Designing a nanobody against a DsrE family protein

The target is a bacterial protein of the DsrE family, and the sequence used may be a single domain of it. The binder is a nanobody of 126 residues.

Target sequence: MRVLLILNRQPYDGTDVTWNALRLAGKLLEKGAVVRIFLMNDAVDLAREETVKPDSYDQDLVAMLKELISKGVPVKVCGTCMARCGIHKGKPYFEGAEKATMNDLVEWVLDSDKVLTF

Starting nanobody: QVQLVESGGGLVQAGGSLRLSCAVSGRTDSVLATGWFRQAPGKEREFVATIFPIQGRILYADSVKGRFTISRDTAKNMVFLQMNSLKIEDTALYYCAVRVNLMGTKPRSESGYDYWGQGTQVTVSS

Residues are numbered sequentially along each chain, without an antibody numbering scheme. The site centers on a target helix running through A63, K66, E67, I69, S70 and K71. It extends to the following loop (G72, V73, P74), a strand (V34, V35) and another loop around E95. The nanobody starts with CDR3 along the helix, CDR2 at the loop and strand, and CDR1 beside target S70.

All structures and binding outcomes here are computed estimates, and none has been measured. Each trial alters the running best and is compared with it.

Trial 1. Problem: Binder L102, in CDR3, lies against target E67 and hydrogen bonds through its backbone to S70. What follows from L to F at position 102? Solution: Predicted binding is reduced, and the starting design stays. The variant cannot be placed on the target with confidence. The bulkier ring may fit poorly this close to the helix.

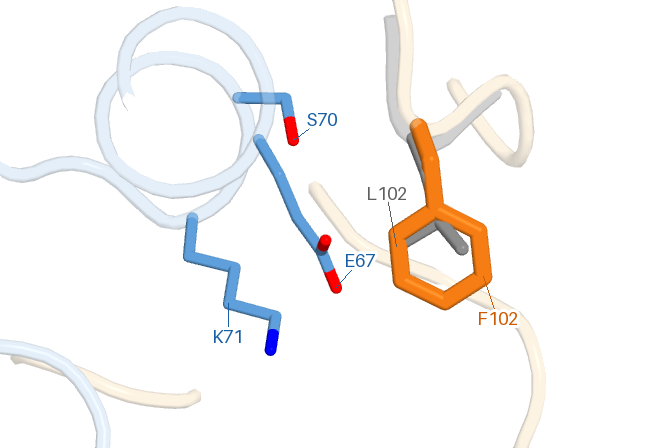
L to F at position 102 near target E67, S70 and K71, with the old side chain gray, the new one orange and target residues blue. In every panel, a dashed line is a polar contact in that particular model; some don't hold up in repeat predictions, and the text doesn't count them.

Trial 2. Problem: In CDR3, binder N101 grazes target S70, M103 rests on A63 and E67, and G104 just reaches K66 and S70. How do N to D at position 101, M to L at position 103 and G to N at position 104 fare together? Solution: The variant is expected to be a stronger binder and becomes the running best. L103 keeps only the A63 contact, while D101 and N104 brush S70. These contacts do not explain the gain, and no single swap can be credited.

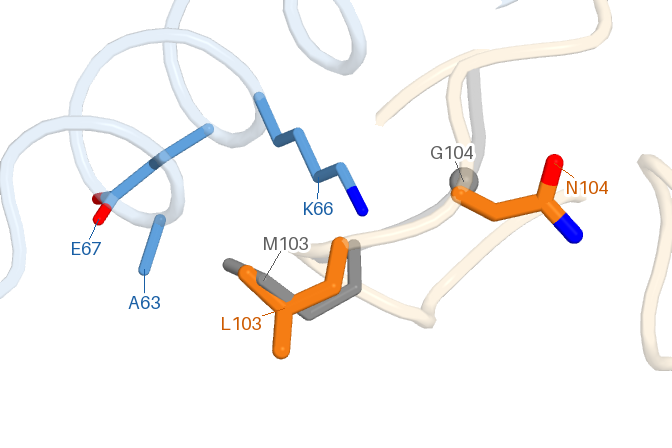
M to L at position 103 and G to N at position 104, with target A63, K66 and E67.

Trial 3. Problem: Binder Q55, in CDR2, touches target V34, G72 and V73 and hydrogen bonds to the backbone of V35 and G72. What is the effect of Q to L at position 55? Solution: The predicted effect is strongly negative, and the swap is dropped. No reliable binding arrangement emerges. Leucine is similar in size but has no amide, so it probably leaves those backbone groups without hydrogen bond partners.

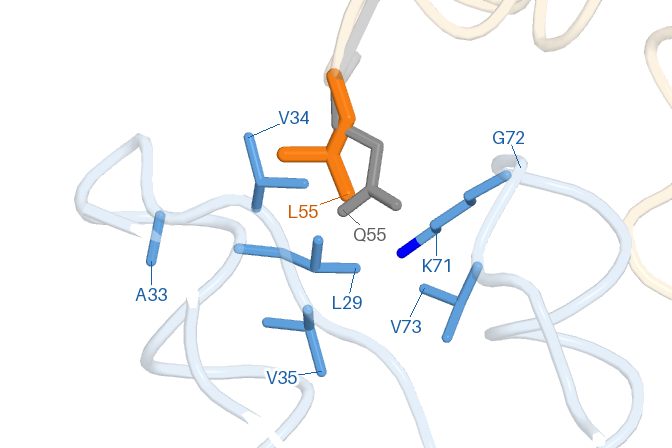
Q to L at position 55, overlaid on the earlier design's pose, with target V34, V35, G72, V73 and their neighbors.

Trial 4. Problem: Binder R57, in CDR2, lies over target G72 and P74, while in CDR3 N104 skims S70 and T105 meets K66 and I69. What comes of R to Q at position 57, N to Q at position 104 and T to P at position 105? Solution: The set is computed to be highly unfavorable and is discarded. Its placement on the target is uncertain. Shortening residue 57 or constraining CDR3 with proline could be responsible, but the three swaps cannot be separated.

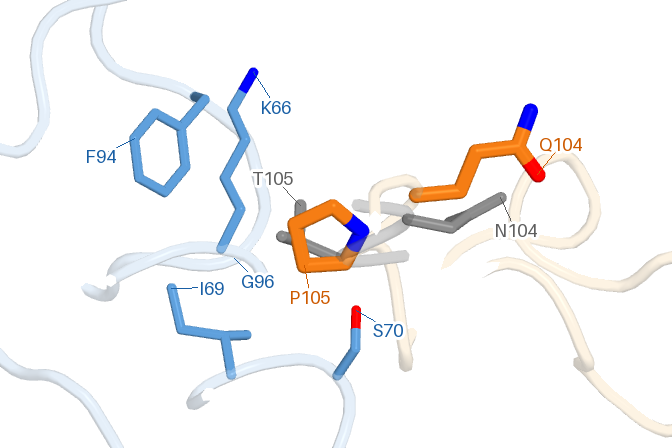
T to P at position 105 and N to Q at position 104, with target K66, I69, S70, F94 and G96.

Trial 5. Problem: Binder R99, in CDR3, hydrogen bonds to the backbone of target S70. How does R to K at position 99 compare? Solution: Predicted binding is improved, and K99 is carried forward. Lysine makes no consistent target contact here, but binder L102 now reaches K71 and the backbone of binder N104 hydrogen bonds to S70. The slimmer side chain may let CDR3 settle better against the helix while keeping the positive charge.

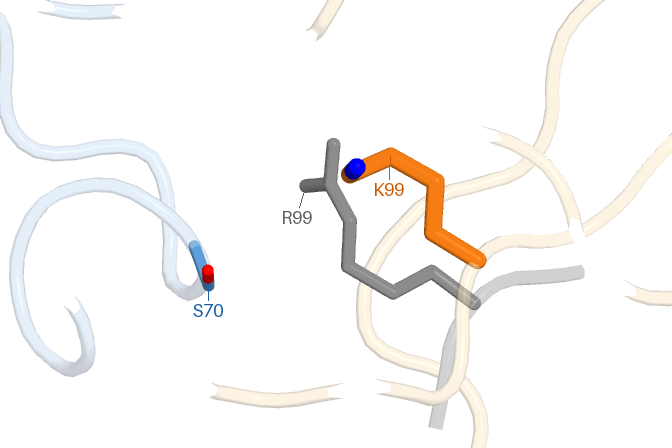
R to K at position 99, with target S70.

Trial 6. Problem: Binder L102 now touches target E67 and K71, with its backbone bonded to S70. What happens with L to P at position 102? Solution: Predicted binding is essentially unchanged, so leucine stays. Proline loses K71 but keeps the E67 contact and the backbone hydrogen bond. Taken with trial 1, this suggests that the position needs its backbone in place and accepts a modest aliphatic side chain more readily than an aromatic one.

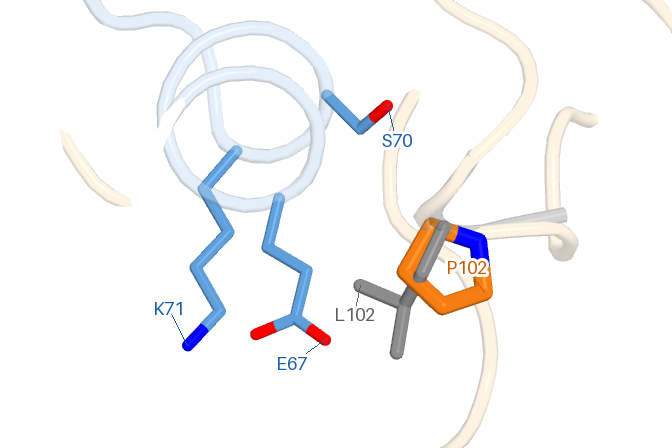
L to P at position 102, with target E67, S70 and K71.

Trial 7. Problem: Binder P107, in CDR3, only brushes target E95 and G96. What does P to L at position 107 do? Solution: This design is superior by the score and becomes the running best. L107 settles against target I69. Elsewhere, binder I54 gains contact with L29 and binder K99 with S70, while binder S109 loses a hydrogen bond to E95. The new hydrophobic pairing is a likely reason for the gain, and removing proline may also free the loop to adjust.

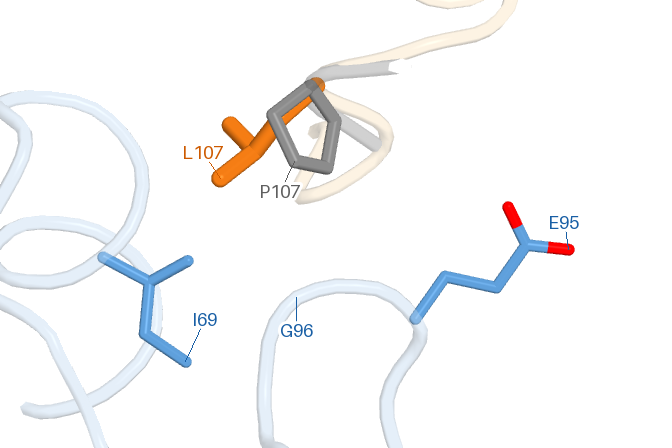
P to L at position 107, with target I69, E95 and G96.

Trial 8. Problem: Binder D101 makes only a glancing contact with target S70. What is the result of D to P at position 101? Solution: The variant is expected to be a much weaker binder and is set aside. P101 still grazes S70, but binder L102 loses K71, N104 loses its backbone bond to S70, and L107 leaves I69. Proline restricts the backbone and lacks an amide hydrogen, so it probably distorts the loop that presents these residues.

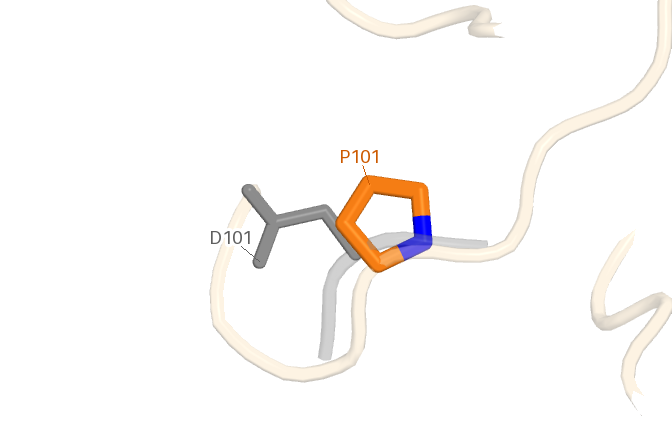
D to P at position 101, with no target residue near enough to be drawn.

Trial 9. Problem: Binder R57 covers target G72 and P74. How does the design respond to R to F at position 57? Solution: The predicted effect is negative, and arginine is retained. F57 touches the same two residues, and binder Q55 adds contact with G72. The contacts do not account for the decline, though arginine's charge or flexible reach may matter.

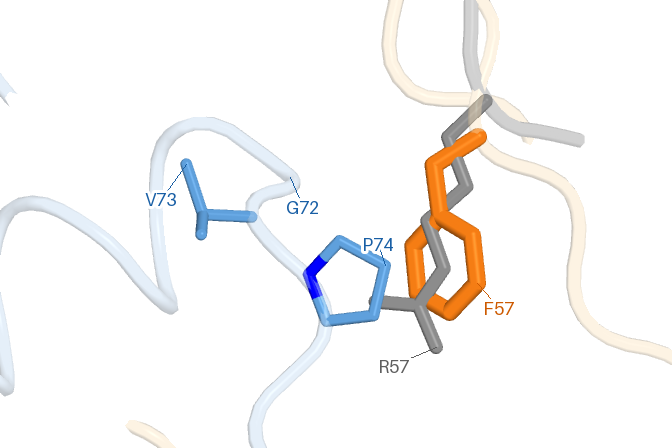
R to F at position 57, with target G72, V73 and P74.

Trial 10. Problem: Binder L32, in CDR1, sits against target S70. What follows from L to E at position 32? Solution: The variant is inferior by the score, so L32 stays. E32 forms a salt bridge with target K71 in place of the S70 contact. An exposed ion pair may not repay the lost packing and the cost of drawing water away from a charge.

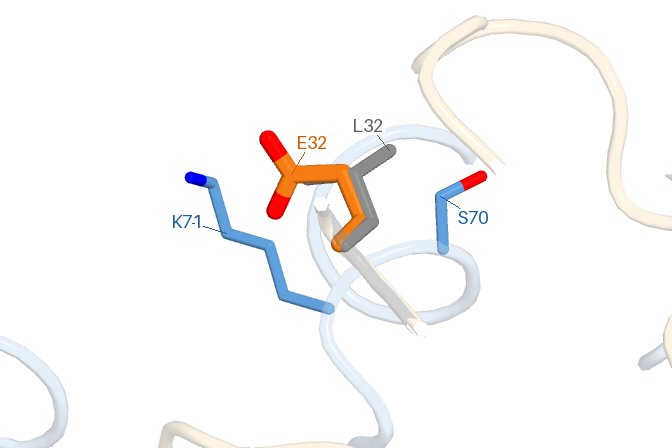
L to E at position 32, with target S70 and K71.

Trial 11. Problem: Binder I54, in CDR2, contacts target L29 and K71. What is the effect of I to E at position 54? Solution: The score is about level, and the running best stands. E54 keeps L29 but loses K71, despite their opposite charges. Binder Q55 trades its hydrogen bond to G72 for a simple contact. The position seems tolerant, perhaps because glutamate's carbon stem can still lie against L29.

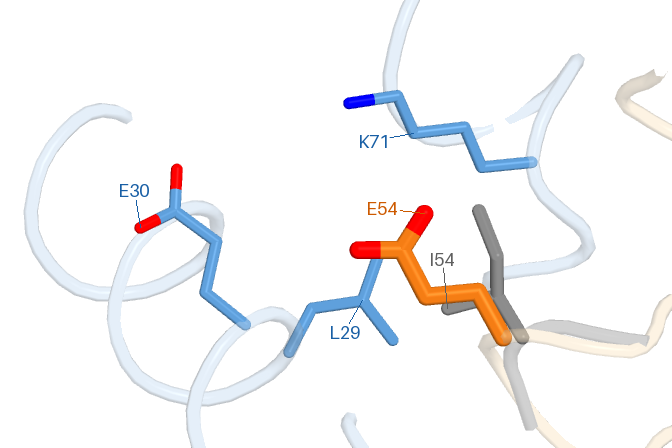
I to E at position 54, with target L29, E30 and K71.

Trial 12. Problem: Binder I54 meets target L29 and K71, R57 meets G72 and P74, and T105 touches K66 and I69 while hydrogen bonding to the E95 backbone. How do I to L at position 54, R to H at position 57 and T to Q at position 105 fare? Solution: The combination is computed to be unfavorable and is not kept. All those contacts persist, Q105 adds contact with F94 and a hydrogen bond to the G96 backbone, and binder S109 regains its bond to E95. The added contacts leave the decline unexplained. Losing R57 may contribute, as trial 9 suggests, but it is not isolated here.

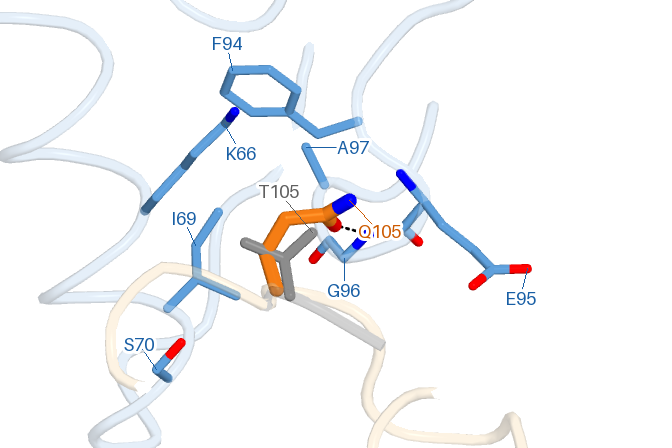
T to Q at position 105, with target K66, I69, F94, E95, G96 and their neighbors.

Trial 13. Problem: Binder K99 now rests against target S70. What happens with K to R at position 99 in this background? Solution: Predicted binding is reduced, and lysine remains. R99 hydrogen bonds to S70, yet the comparison agrees with trial 5. Lysine is preferred in both backgrounds, perhaps because the broader guanidinium group fits less comfortably.

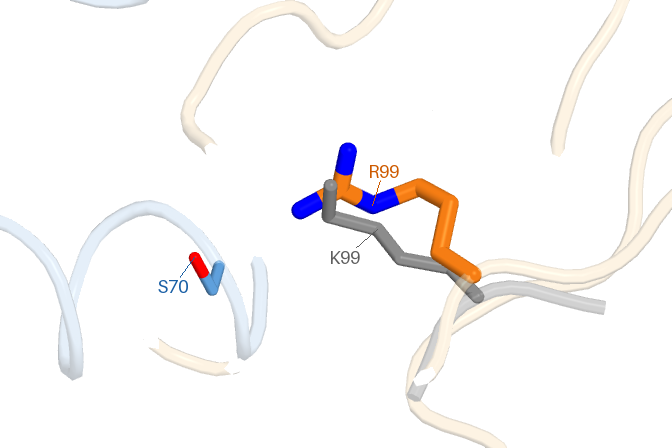
K to R at position 99, with target S70.

Trial 14. Problem: Binder R57 still lies across target G72 and P74. What comes of R to I at position 57? Solution: The predicted effect is sharply negative, and the swap is rejected. The modelling finds no dependable pose. Short, branched isoleucine may be unable to cover this loop as arginine or a flat ring can.

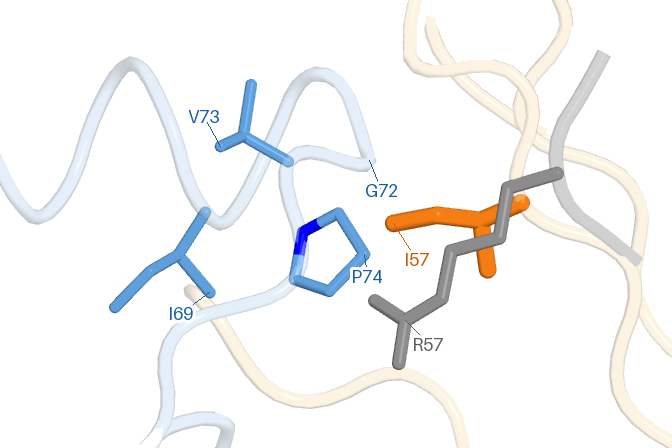
R to I at position 57, overlaid on the earlier design's pose, with target I69, G72, V73 and P74.

Trial 15. Problem: Binder R57 contacts target G72 and P74, L103 contacts A63, and S109, in CDR3, just reaches E95. What do R to W at position 57, L to H at position 103 and S to G at position 109 do together? Solution: The variant is expected to be a weaker binder, so the running best stands. W57 keeps both contacts, H103 only skims A63, K66, E67 and S70, and G109 has no lasting contact. In CDR2, F52 loses target K71, I54 loses L29 and Q55 loses V73. Looser packing in both loops probably contributes, though no one swap can be blamed.

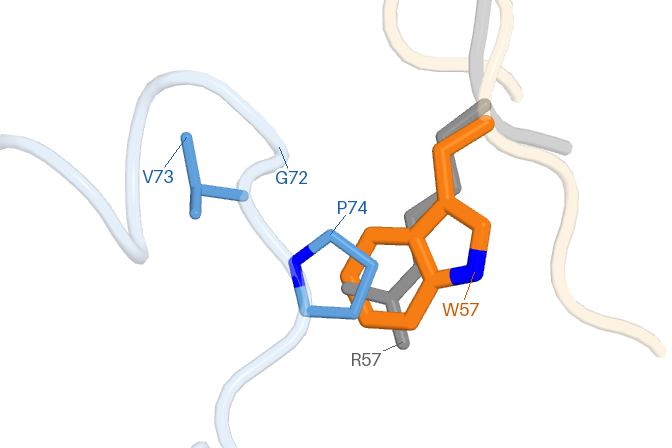
R to W at position 57, with target G72, V73 and P74.

The overall best is the design from trial 7. It carries K99, D101, L103, N104 and L107, all in CDR3. It is far superior to the start by the score, and its interface is predicted with confidence.

Final nanobody: QVQLVESGGGLVQAGGSLRLSCAVSGRTDSVLATGWFRQAPGKEREFVATIFPIQGRILYADSVKGRFTISRDTAKNMVFLQMNSLKIEDTALYYCAVKVDLLNTKLRSESGYDYWGQGTQVTVSS

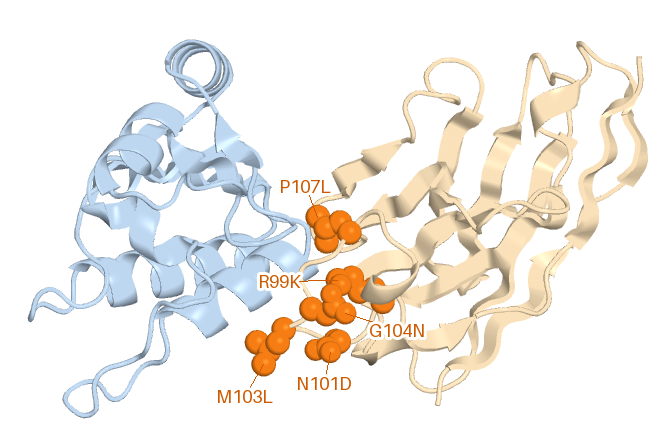
The whole final complex, with the target pale blue, the binder pale orange and side chains that differ from the start as orange spheres.

The predictions favor a binder that surrounds the helix end at target S70. Binder L32, F52 and K99 lie against that serine, and the backbones of L102 and N104 hydrogen bond to it. Along the helix, the favored design uses aliphatic side chains: L102 on target E67 and K71, L103 on A63, and L107 on I69. Binder T105 and K106 extend the interface to target E95. In CDR2, the predictions favor glutamine at position 55, where it bonds to the backbone of target V35 and G72, and arginine at position 57 over G72 and P74. Position 54 tolerates glutamate, and position 102 tolerates proline.

The predictions argue against leucine at binder position 55, isoleucine or phenylalanine at 57, proline at 101, phenylalanine at 102, glutamate at 32 and arginine at 99. An extra salt bridge or hydrogen bond does not by itself improve predicted binding at this site, where close packing and the shape of CDR3 appear to matter as well.